Mutating a nanobody against a Trichomonas vaginalis KilA-N domain-containing protein

The target, a KilA-N domain-containing protein: MEKKLHAKDEVMKAKDKSIQKRIPRSVPKGKEKNYKYMIYTEEMENEEDRDMVMLHLVRRNNKSFYDLAKIYKSDRNWFYRENLPISMTPNEDVKQIVQDTLPQTHYDMKGCTILTFKEDLPLLKEKITEYFDNFKQVE

The starting binder, a 116-residue nanobody: QVQLQESGGGLVQAGGSLRLSCAASGNLSSYNFAGWYRQAPGKEREFVAGIFGTRTNYADSVKGRFTISRDNAKNTVYLQMNSLKPEDTAVYYCAARNLLSPFPYWGQGTQVTVSS

Structure prediction before any mutation:
């Protein structure tokens, strides 16, 4: 309901966070983008929250992605992109998308973890996919 | 912070009904989960019913007999208990939490006794 006005403010917050990163991350110089991004799932153990799922947000370069290889190859790999530029802030932008898409009572967030309903996953995946696809369309 | 107070417990014959209320001080909607748990003597506290946003979930032992609901205007959560059985005898506790937080807020509990 009243979230439409809040969504505009959240977009401005995402832009502000991008500006706050005035120091570029250490990235090897080259022609190609070299960041990988994955959102992987963790199942809830209790019957009371069996309808819910944890989403873990991770951004890695090629060297540090090794620790995630088992998860990447498993059913827990829910969303994956590679060859991302350093200018993207995917963790912050994905969190913003969740806030813009779902009522506050449908999720919780702490650090790089999002708790949400399994039923909401198709809509979130649609919106997250649009974000990454639209980013590619911007030269 | 939220403080929770249960009411509506009591003695009822098997087959009867009771409606429990959980009134919150503070904004209950700041928490993504509100629910009911129960504890019988000598047993661990167990989940009964919960509400996340618009969705409800029930323990298998009460499904079809109990209904959880929420009244946003009254900042209150209800548990309608129908077709009560002696096995439903317990202290019933209201809880509210955010699911990534380790600490639920608990009410003081209300006794429900179902006689055969």
């Amino acid at each position: 309901m009243e979230k439409k006005l809040h969504a505009k403010d959240e977009v401005m917050k995402a832009k502000d966070k991008s500006i706050q990163k005035r120091i570029p991350r250490s990235v090897p110089k080259g022609k190609e983008k070299n960041y990988k991004y994955m959102i992987y799932t963790e199942e809830m153990e209790n019957e009371e929250d069996r309808d819910m799922v944890m989403l873990h947000l991770v951004r890695r370069n090629n060297k540090s992605f090794y620790d995630l290889a088992k998860i990447y190859k498993s059913d827990r790999n829910w969303f994956y992109r590679e060859n991302l530029p350093i200018s993207m802030t995917p963790n912050e932008d994905v969190k913003q998308i969740v806030q813009d898409t779902l009522p506050q009572t449908h999720y919780d967030m702490k650090g790089c973890t999002i708790l949400t309903f399994k039923e909401d996953l198709p809509l979130l995946k649609e919106k997250i996919t649009e974000y990454f696809d639209n980013f590619k369309q911007v030269e | 912070q939220v403080q929770l107070q249960e009411s509506g417990g009591g003695l009822v014959q098997a087959g009867g009904s009771l409606r429990l209320s959980c009134a919150a001080s503070g904004n209950l909607s700041s928490y993504n989960f509100a629910g009911w748990y129960r504890q019988a003597p000598g047993k661990e506290r167990e989940f009964v019913a919960g509400i996340f946003g618009t969705r409800t979930n029930y323990a298998d032992s009460v499904k079809g007999r109990f209904t959880i609901s929420r009244d946003n205007a009254k900042n209150t959560v209800y548990l309608q208990m129908n077709s009560l059985k002696p096995e439903d005898t317990a202290v019933y506790y209201c809880a509210a939490r955010n699911l990534l937080s380790p600490f639920p807020y608990w009410g003081q509990g209300t006794q429900v006794t179902v006689s055969s």

The site includes an acidic stretch of the target (E45, E48, D49 and D51), a strand surface bearing M52, D108 to K110, T113, L115 and F117, and the helical residues T105, H106 and E119. At the start, binder Y37, F47, N57 and R97 meet target E48, while binder F52, R55, L99 and L100 lie against the strands. Numbering is sequential along each chain, not by an antibody scheme.

All structures and binding outcomes here are computed predictions, not measurements. Each candidate is made from, and compared with, the best design so far, called the template.

1. Does G53->Q leave the binder's affinity unchanged? No, predicted affinity increases. Glycine at this CDR2 position only grazes target T105, whereas glutamine packs against it and hydrogen bonds to the backbone of target Y107. A longer polar side chain seems to reach a partner that glycine cannot. The pose also shifts: binder F52 gains target L115 and binder L99 gains target D49, while binder R55 stops packing against target E119. This candidate becomes the template.

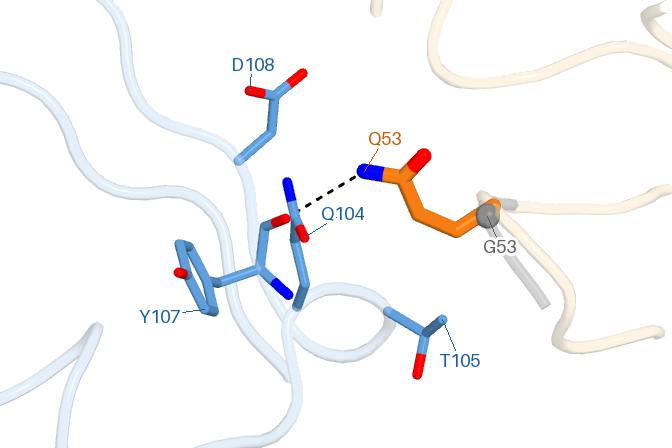
G53->Q near target Q104, T105, Y107 and D108, with the old binder laid onto the new pose, the old side chain gray, the new one orange and target residues blue. Dashes in these pictures mark polar contacts in a single prediction; the discussion ignores those that don't recur across predictions.

2. What happens to affinity when F52->Y/Q53->S/T54->G/L100->F is introduced? Predicted affinity falls. In the template, CDR2 residue F52 lies against target M52, Y107, L115 and F117, its neighbours Q53 and T54 touch target T105, and CDR3 residue L100 rests on the strands. The candidate has no reliable pose, so its contacts are unknown. Serine may be too short for the bond to target Y107, but no single mutation can be blamed. The template stays.

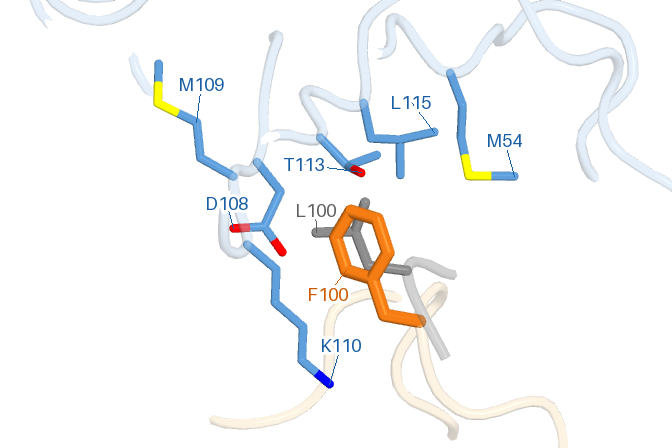
L100->F beside target M54, D108, M109, K110, T113 and L115.

3. Is F52->R/Q53->G/N98->Y/L100->M neutral as far as binding goes? No, it is predicted to be highly detrimental. Arginine brings a charge to the largely hydrophobic patch under binder F52, and glycine removes the side chain that bonds to target Y107. In CDR3, N98 has no steady contact to lose, while methionine replaces a leucine seated on the strands. The CDR2 mutations are plausible causes, though the model cannot place this binder with confidence. None is kept.

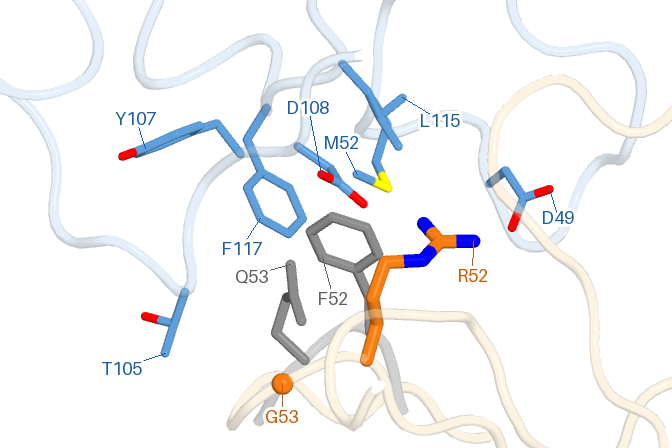
F52->R/Q53->G laid onto the template's pose, near target M52, T105, Y107, L115 and F117.

4. Would N32->Q compromise the binder's hold on the target? Yes, the modelled hold weakens greatly. In the template, this CDR1 asparagine hydrogen bonds to target D108. Glutamine offers the same amide one carbon farther out, yet no dependable pose emerges. The bond may require the shorter reach, or there may be no room for more. Asparagine stays.

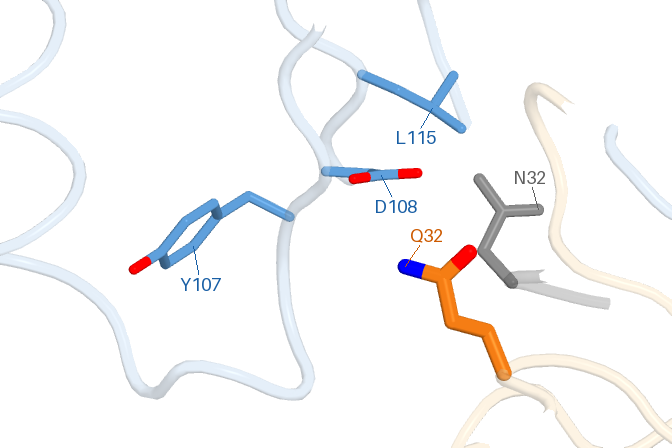
N32->Q with target Y107, D108 and L115.

5. What would you expect L100->F alone to do to binding strength, if anything? It is predicted to strengthen it. Leucine and phenylalanine at this CDR3 position both contact target D108, M109, K110, T113 and L115, so new partners do not explain the gain. The broad ring may cover the same surface more fully. This mutation is carried forward, and its presence in candidate 2 shows how a group can hide a useful member.

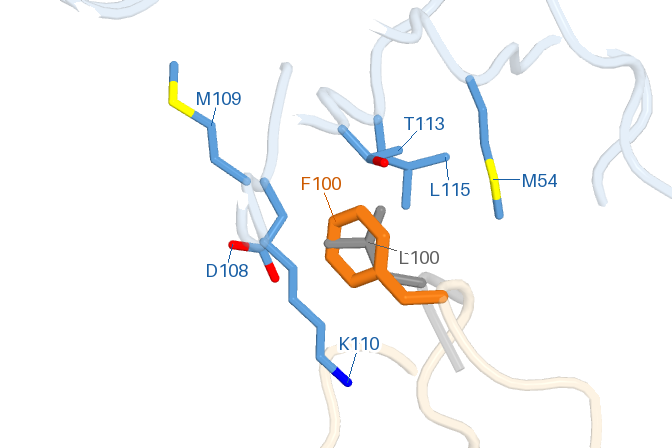
L100->F against target M54, D108, M109, K110, T113 and L115.

6. What is the likely effect of F33->P? A large loss in predicted binding. F33, in CDR1, only brushes target D49, which hardly explains why the proline candidate lacks a credible pose. Proline restricts the backbone and removes its amide hydrogen, and losing the ring may also leave the binder's own loops less supported. The template keeps F33.

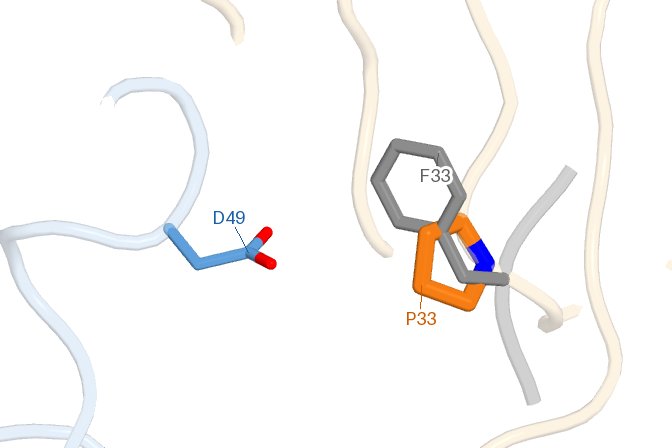
F33->P next to target D49.

7. Does F52->Y alone leave affinity intact? No, computed affinity drops. The CDR2 phenylalanine contacts target M52, Y107, D108, L115 and F117, of which tyrosine retains only M52. Binder L99 also loses touch with target D49. The sole chemical addition is a hydroxyl, which suggests a snug, mostly nonpolar seat with little room for a polar tip. F52 is retained.

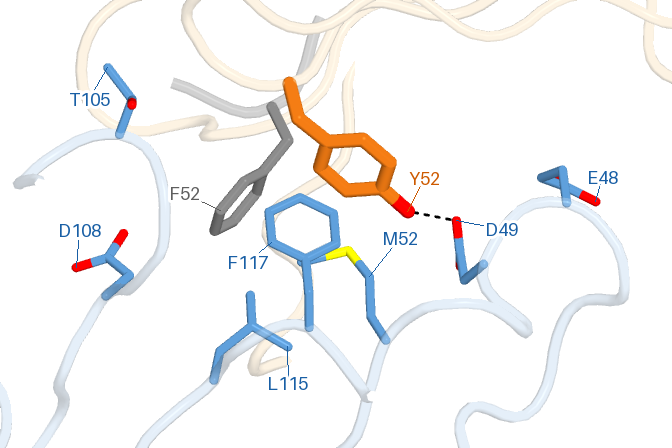
F52->Y among target D49, M52, D108, L115 and F117.

8. What happens to affinity with N32->L/F52->W/R55->T/L99->F? It falls sharply in the prediction. Leucine cannot make the CDR1 hydrogen bond to target D108. In CDR2, tryptophan may crowd the seat of F52, and threonine cannot replace the salt bridge from R55 to target E119. CDR3 residue L99, which touches target D49, M52 and L115, also grows. With no trustworthy pose, these possible costs cannot be separated, and the template stands.

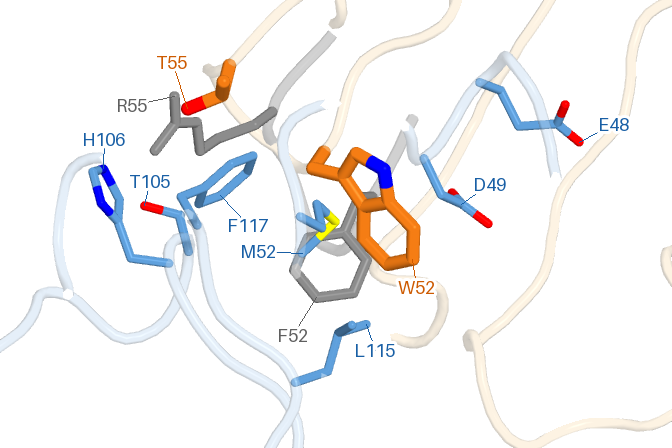
F52->W/R55->T near target M52, T105, H106, L115 and F117.

9. Is N57->K a neutral change for binding? No, it is predicted to be beneficial. The CDR2 asparagine hydrogen bonds to the backbone of target E48. Lysine preserves that bond and adds a salt bridge to target D51, although binder L99 loses its contact with target D49. A long, positive side chain appears well matched to this acidic stretch, and K57 joins the template.

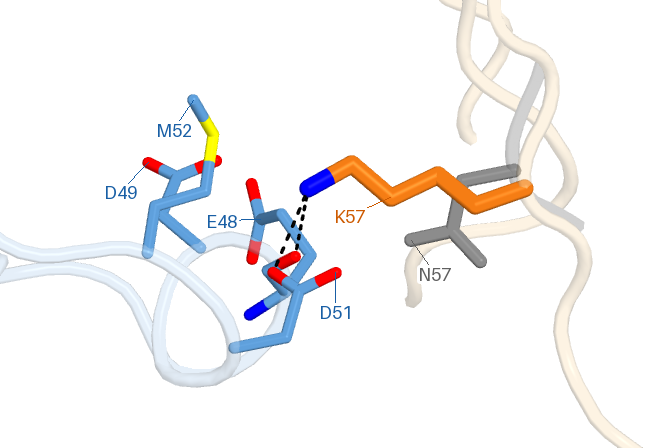
N57->K beside target E48, D49, D51 and M52.

10. Would R97->E loosen the binder's hold? Yes, the predicted loss is severe. This CDR3 arginine forms salt bridges with target E48 and D49. Glutamate would face those carboxylates with a negative charge of its own, and the candidate finds no convincing pose. Attraction probably gives way to repulsion, and R97 stays.

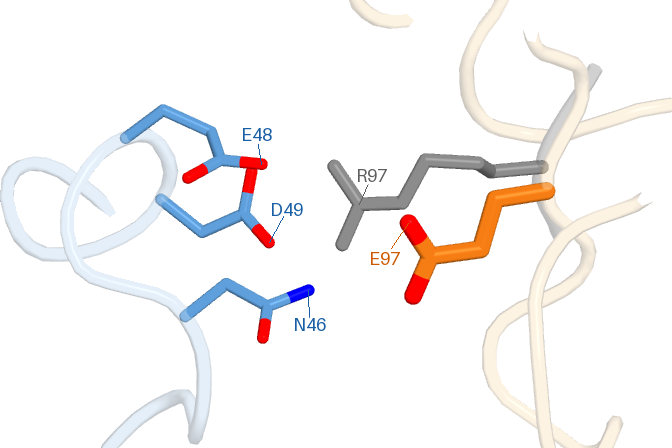
R97->E laid onto the template's pose, with target N46, E48 and D49.

11. What would you expect P102->R/P104->S to do to the strength of binding? The model has it strengthening. Neither CDR3 proline makes a steady contact with the target. The new arginine forms salt bridges with target E42 and E45 and packs against the latter, while the serine remains uninvolved. Reaching more of the acidic surface is the visible explanation, but removing prolines may also let the loop settle differently, so the credit belongs to the pair. Both are carried forward.

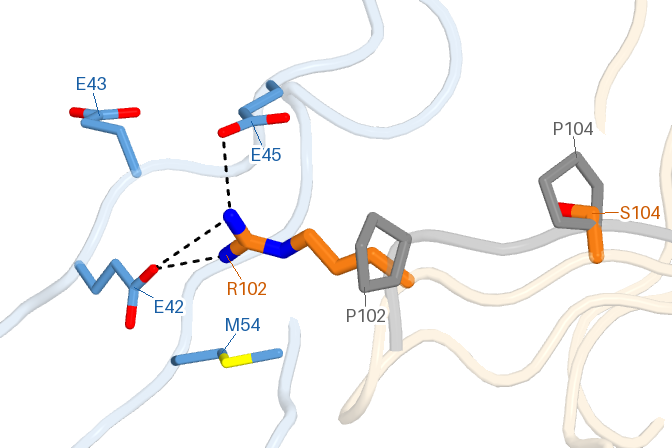
P102->R/P104->S with target E42, E43, E45 and M54.

12. What is the likely effect of F33->Y/T54->Y/R55->Q/L99->F? A steep loss in modelled binding. F33 in CDR1 and T54 in CDR2 only skim the target, and L99 in CDR3 rests on target M52 and L115. Binder R55 does more, lying along target T105, H106 and F117, with a hydrogen bond to H106 and a salt bridge to E119. Losing its charge may hurt, as may the added bulk elsewhere, but the pose is too uncertain to tell. The template is unchanged.

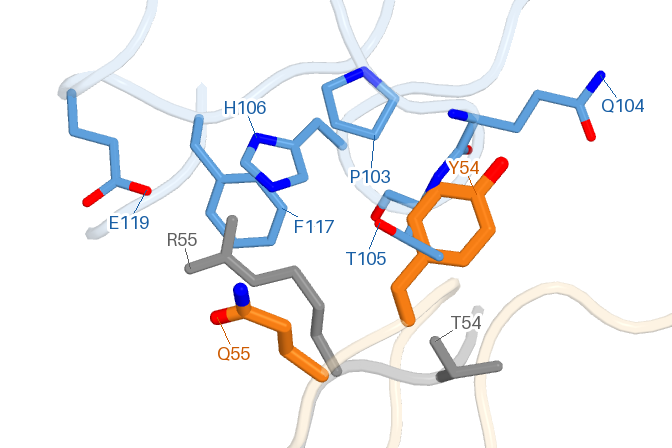
T54->Y/R55->Q laid onto the template's pose, near target Q104, T105, H106, F117 and E119.

13. Does L99->I leave affinity intact? No, predicted affinity drops. Leucine at this CDR3 position touches target M52 and L115, whereas isoleucine reaches only L115. Binder R102 also stops packing against target E45. The two side chains are isomers, so shape is the likely issue: branching nearer the backbone seems to put the bulk in a less useful place. Leucine is kept.

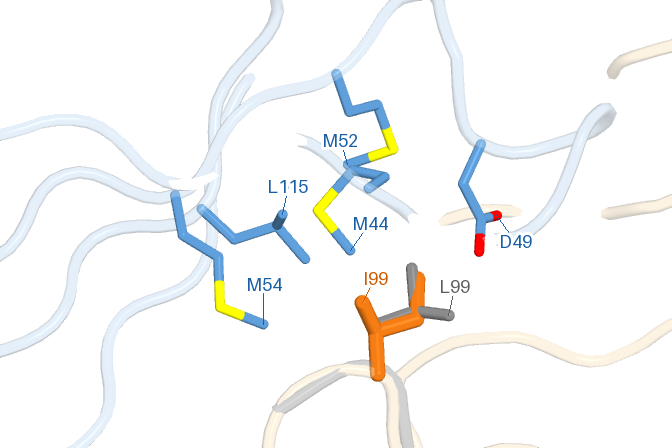
L99->I among target M44, D49, M52, M54 and L115.

14. What happens to affinity when L28->I/T54->G/S101->T/R102->N is introduced? Computed affinity rises. In CDR3, asparagine trades the arginine's salt bridges with target E42 and E45 for hydrogen bonds to target E45 and N46, suggesting that charge is not essential here. Binder positions 28 (CDR1) and 101 (CDR3) have no steady target contact before or after. In CDR2, glycine gives up a faint touch on target T105, and R55 loses its packing there too. The new bonds may help, as may altered loop shape, but neither is isolated. All four mutations enter the template.

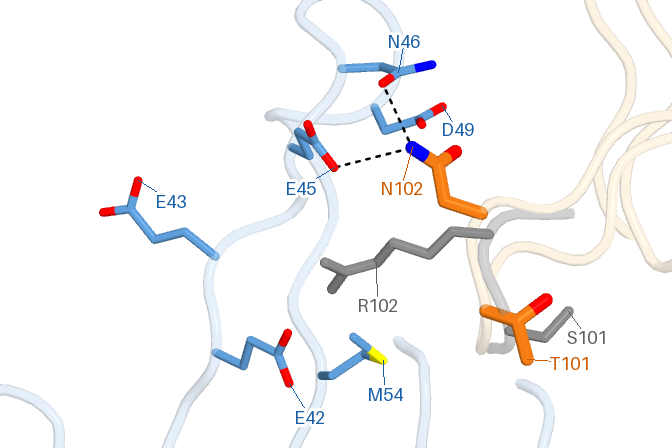
S101->T/R102->N near target E42, E45, N46 and D49.

15. Is F100->K neutral for binding? No, it is predicted to be strongly detrimental. The CDR3 ring spreads over target D108, M109, K110, T113 and L115, and with lysine the binder cannot be placed reliably. Although target D108 might seem to invite a positive charge, target K110 is also close, and both leucine and phenylalanine engage this patch by packing. It appears to want a nonpolar surface, and F100 remains.

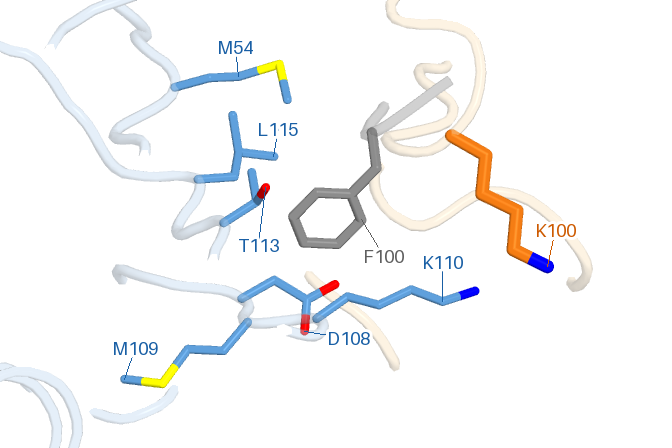
F100->K beside target M54, D108, M109, K110, T113 and L115.

16. Would R55->Y/L99->F compromise the binder's hold? Yes, it is expected to weaken greatly. In CDR2, tyrosine still touches target F117 but loses the hydrogen bond to target H106 and the salt bridge to target E119. In CDR3, F99 keeps target M52 and L115 and adds M44 and D49. Binder F100 gains target M54, while binder N102 loses its bonds to target E45 and N46. Extra packing apparently fails to repay the lost polar contacts, though neither mutation is tested alone. Neither is kept.

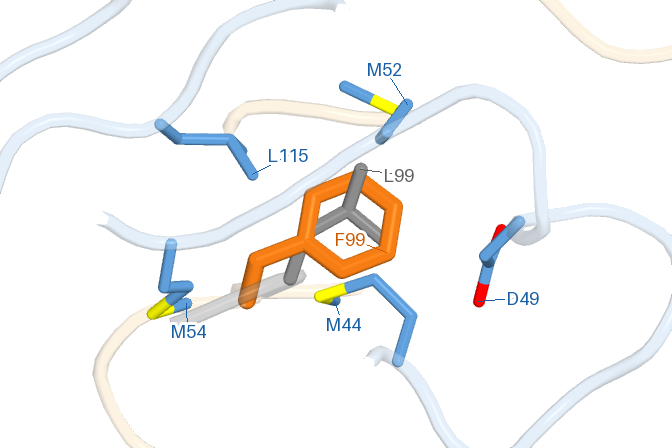
L99->F among target M44, D49, M52, M54 and L115.

The best design is candidate 14, which carries L28->I/G53->Q/T54->G/N57->K/L100->F/S101->T/P102->N/P104->S relative to the start. Its interface is modelled with confidence, and it is predicted to bind far better than the starting nanobody.

Its sequence: QVQLQESGGGLVQAGGSLRLSCAASGNISSYNFAGWYRQAPGKEREFVAGIFQGRTKYADSVKGRFTISRDNAKNTVYLQMNSLKPEDTAVYYCAARNLFTNFSYWGQGTQVTVSS

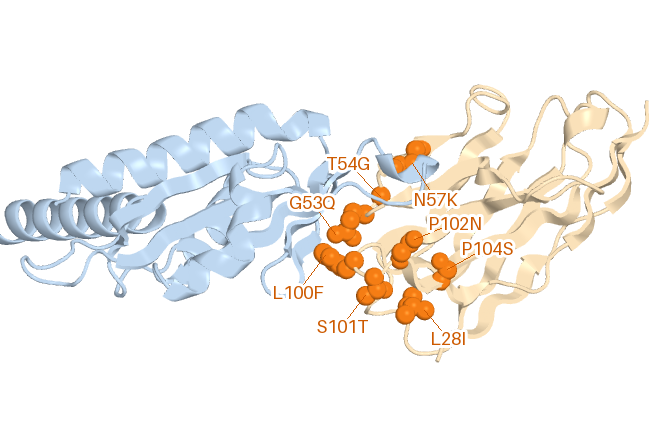
The whole final complex, with the target pale blue, the binder pale orange and side chains that differ from the start as orange spheres.

The predictions favor a closely fitted hydrophobic centre. Binder F52 covers target M52, Y107, L115 and F117, binder L99 spans target M52 and L115, and binder F100 lies across target D108 to K110, T113 and L115.

Along the acidic stretch, they favor positive charges and hydrogen bond donors: binder R97 for target E48 and D49, binder K57 for target D51, and binder N102 for target E45 and N46. Framework Y37 and F47, never varied, also hold target E48. Elsewhere the favored side chains are polar ones of suitable reach, with binder N32 meeting target D108, binder Q53 the backbone of target Y107, and binder R55 target H106 and E119.

In the binder, the predictions argue against a negative charge at 97, lysine at 100 and proline at 33. Every candidate that replaces R55 also fares much worse, though always alongside L99->F. Even the conservative N32->Q, F52->Y and L99->I lower predicted binding, so this target appears to ask for particular lengths and shapes as well as matching chemistry.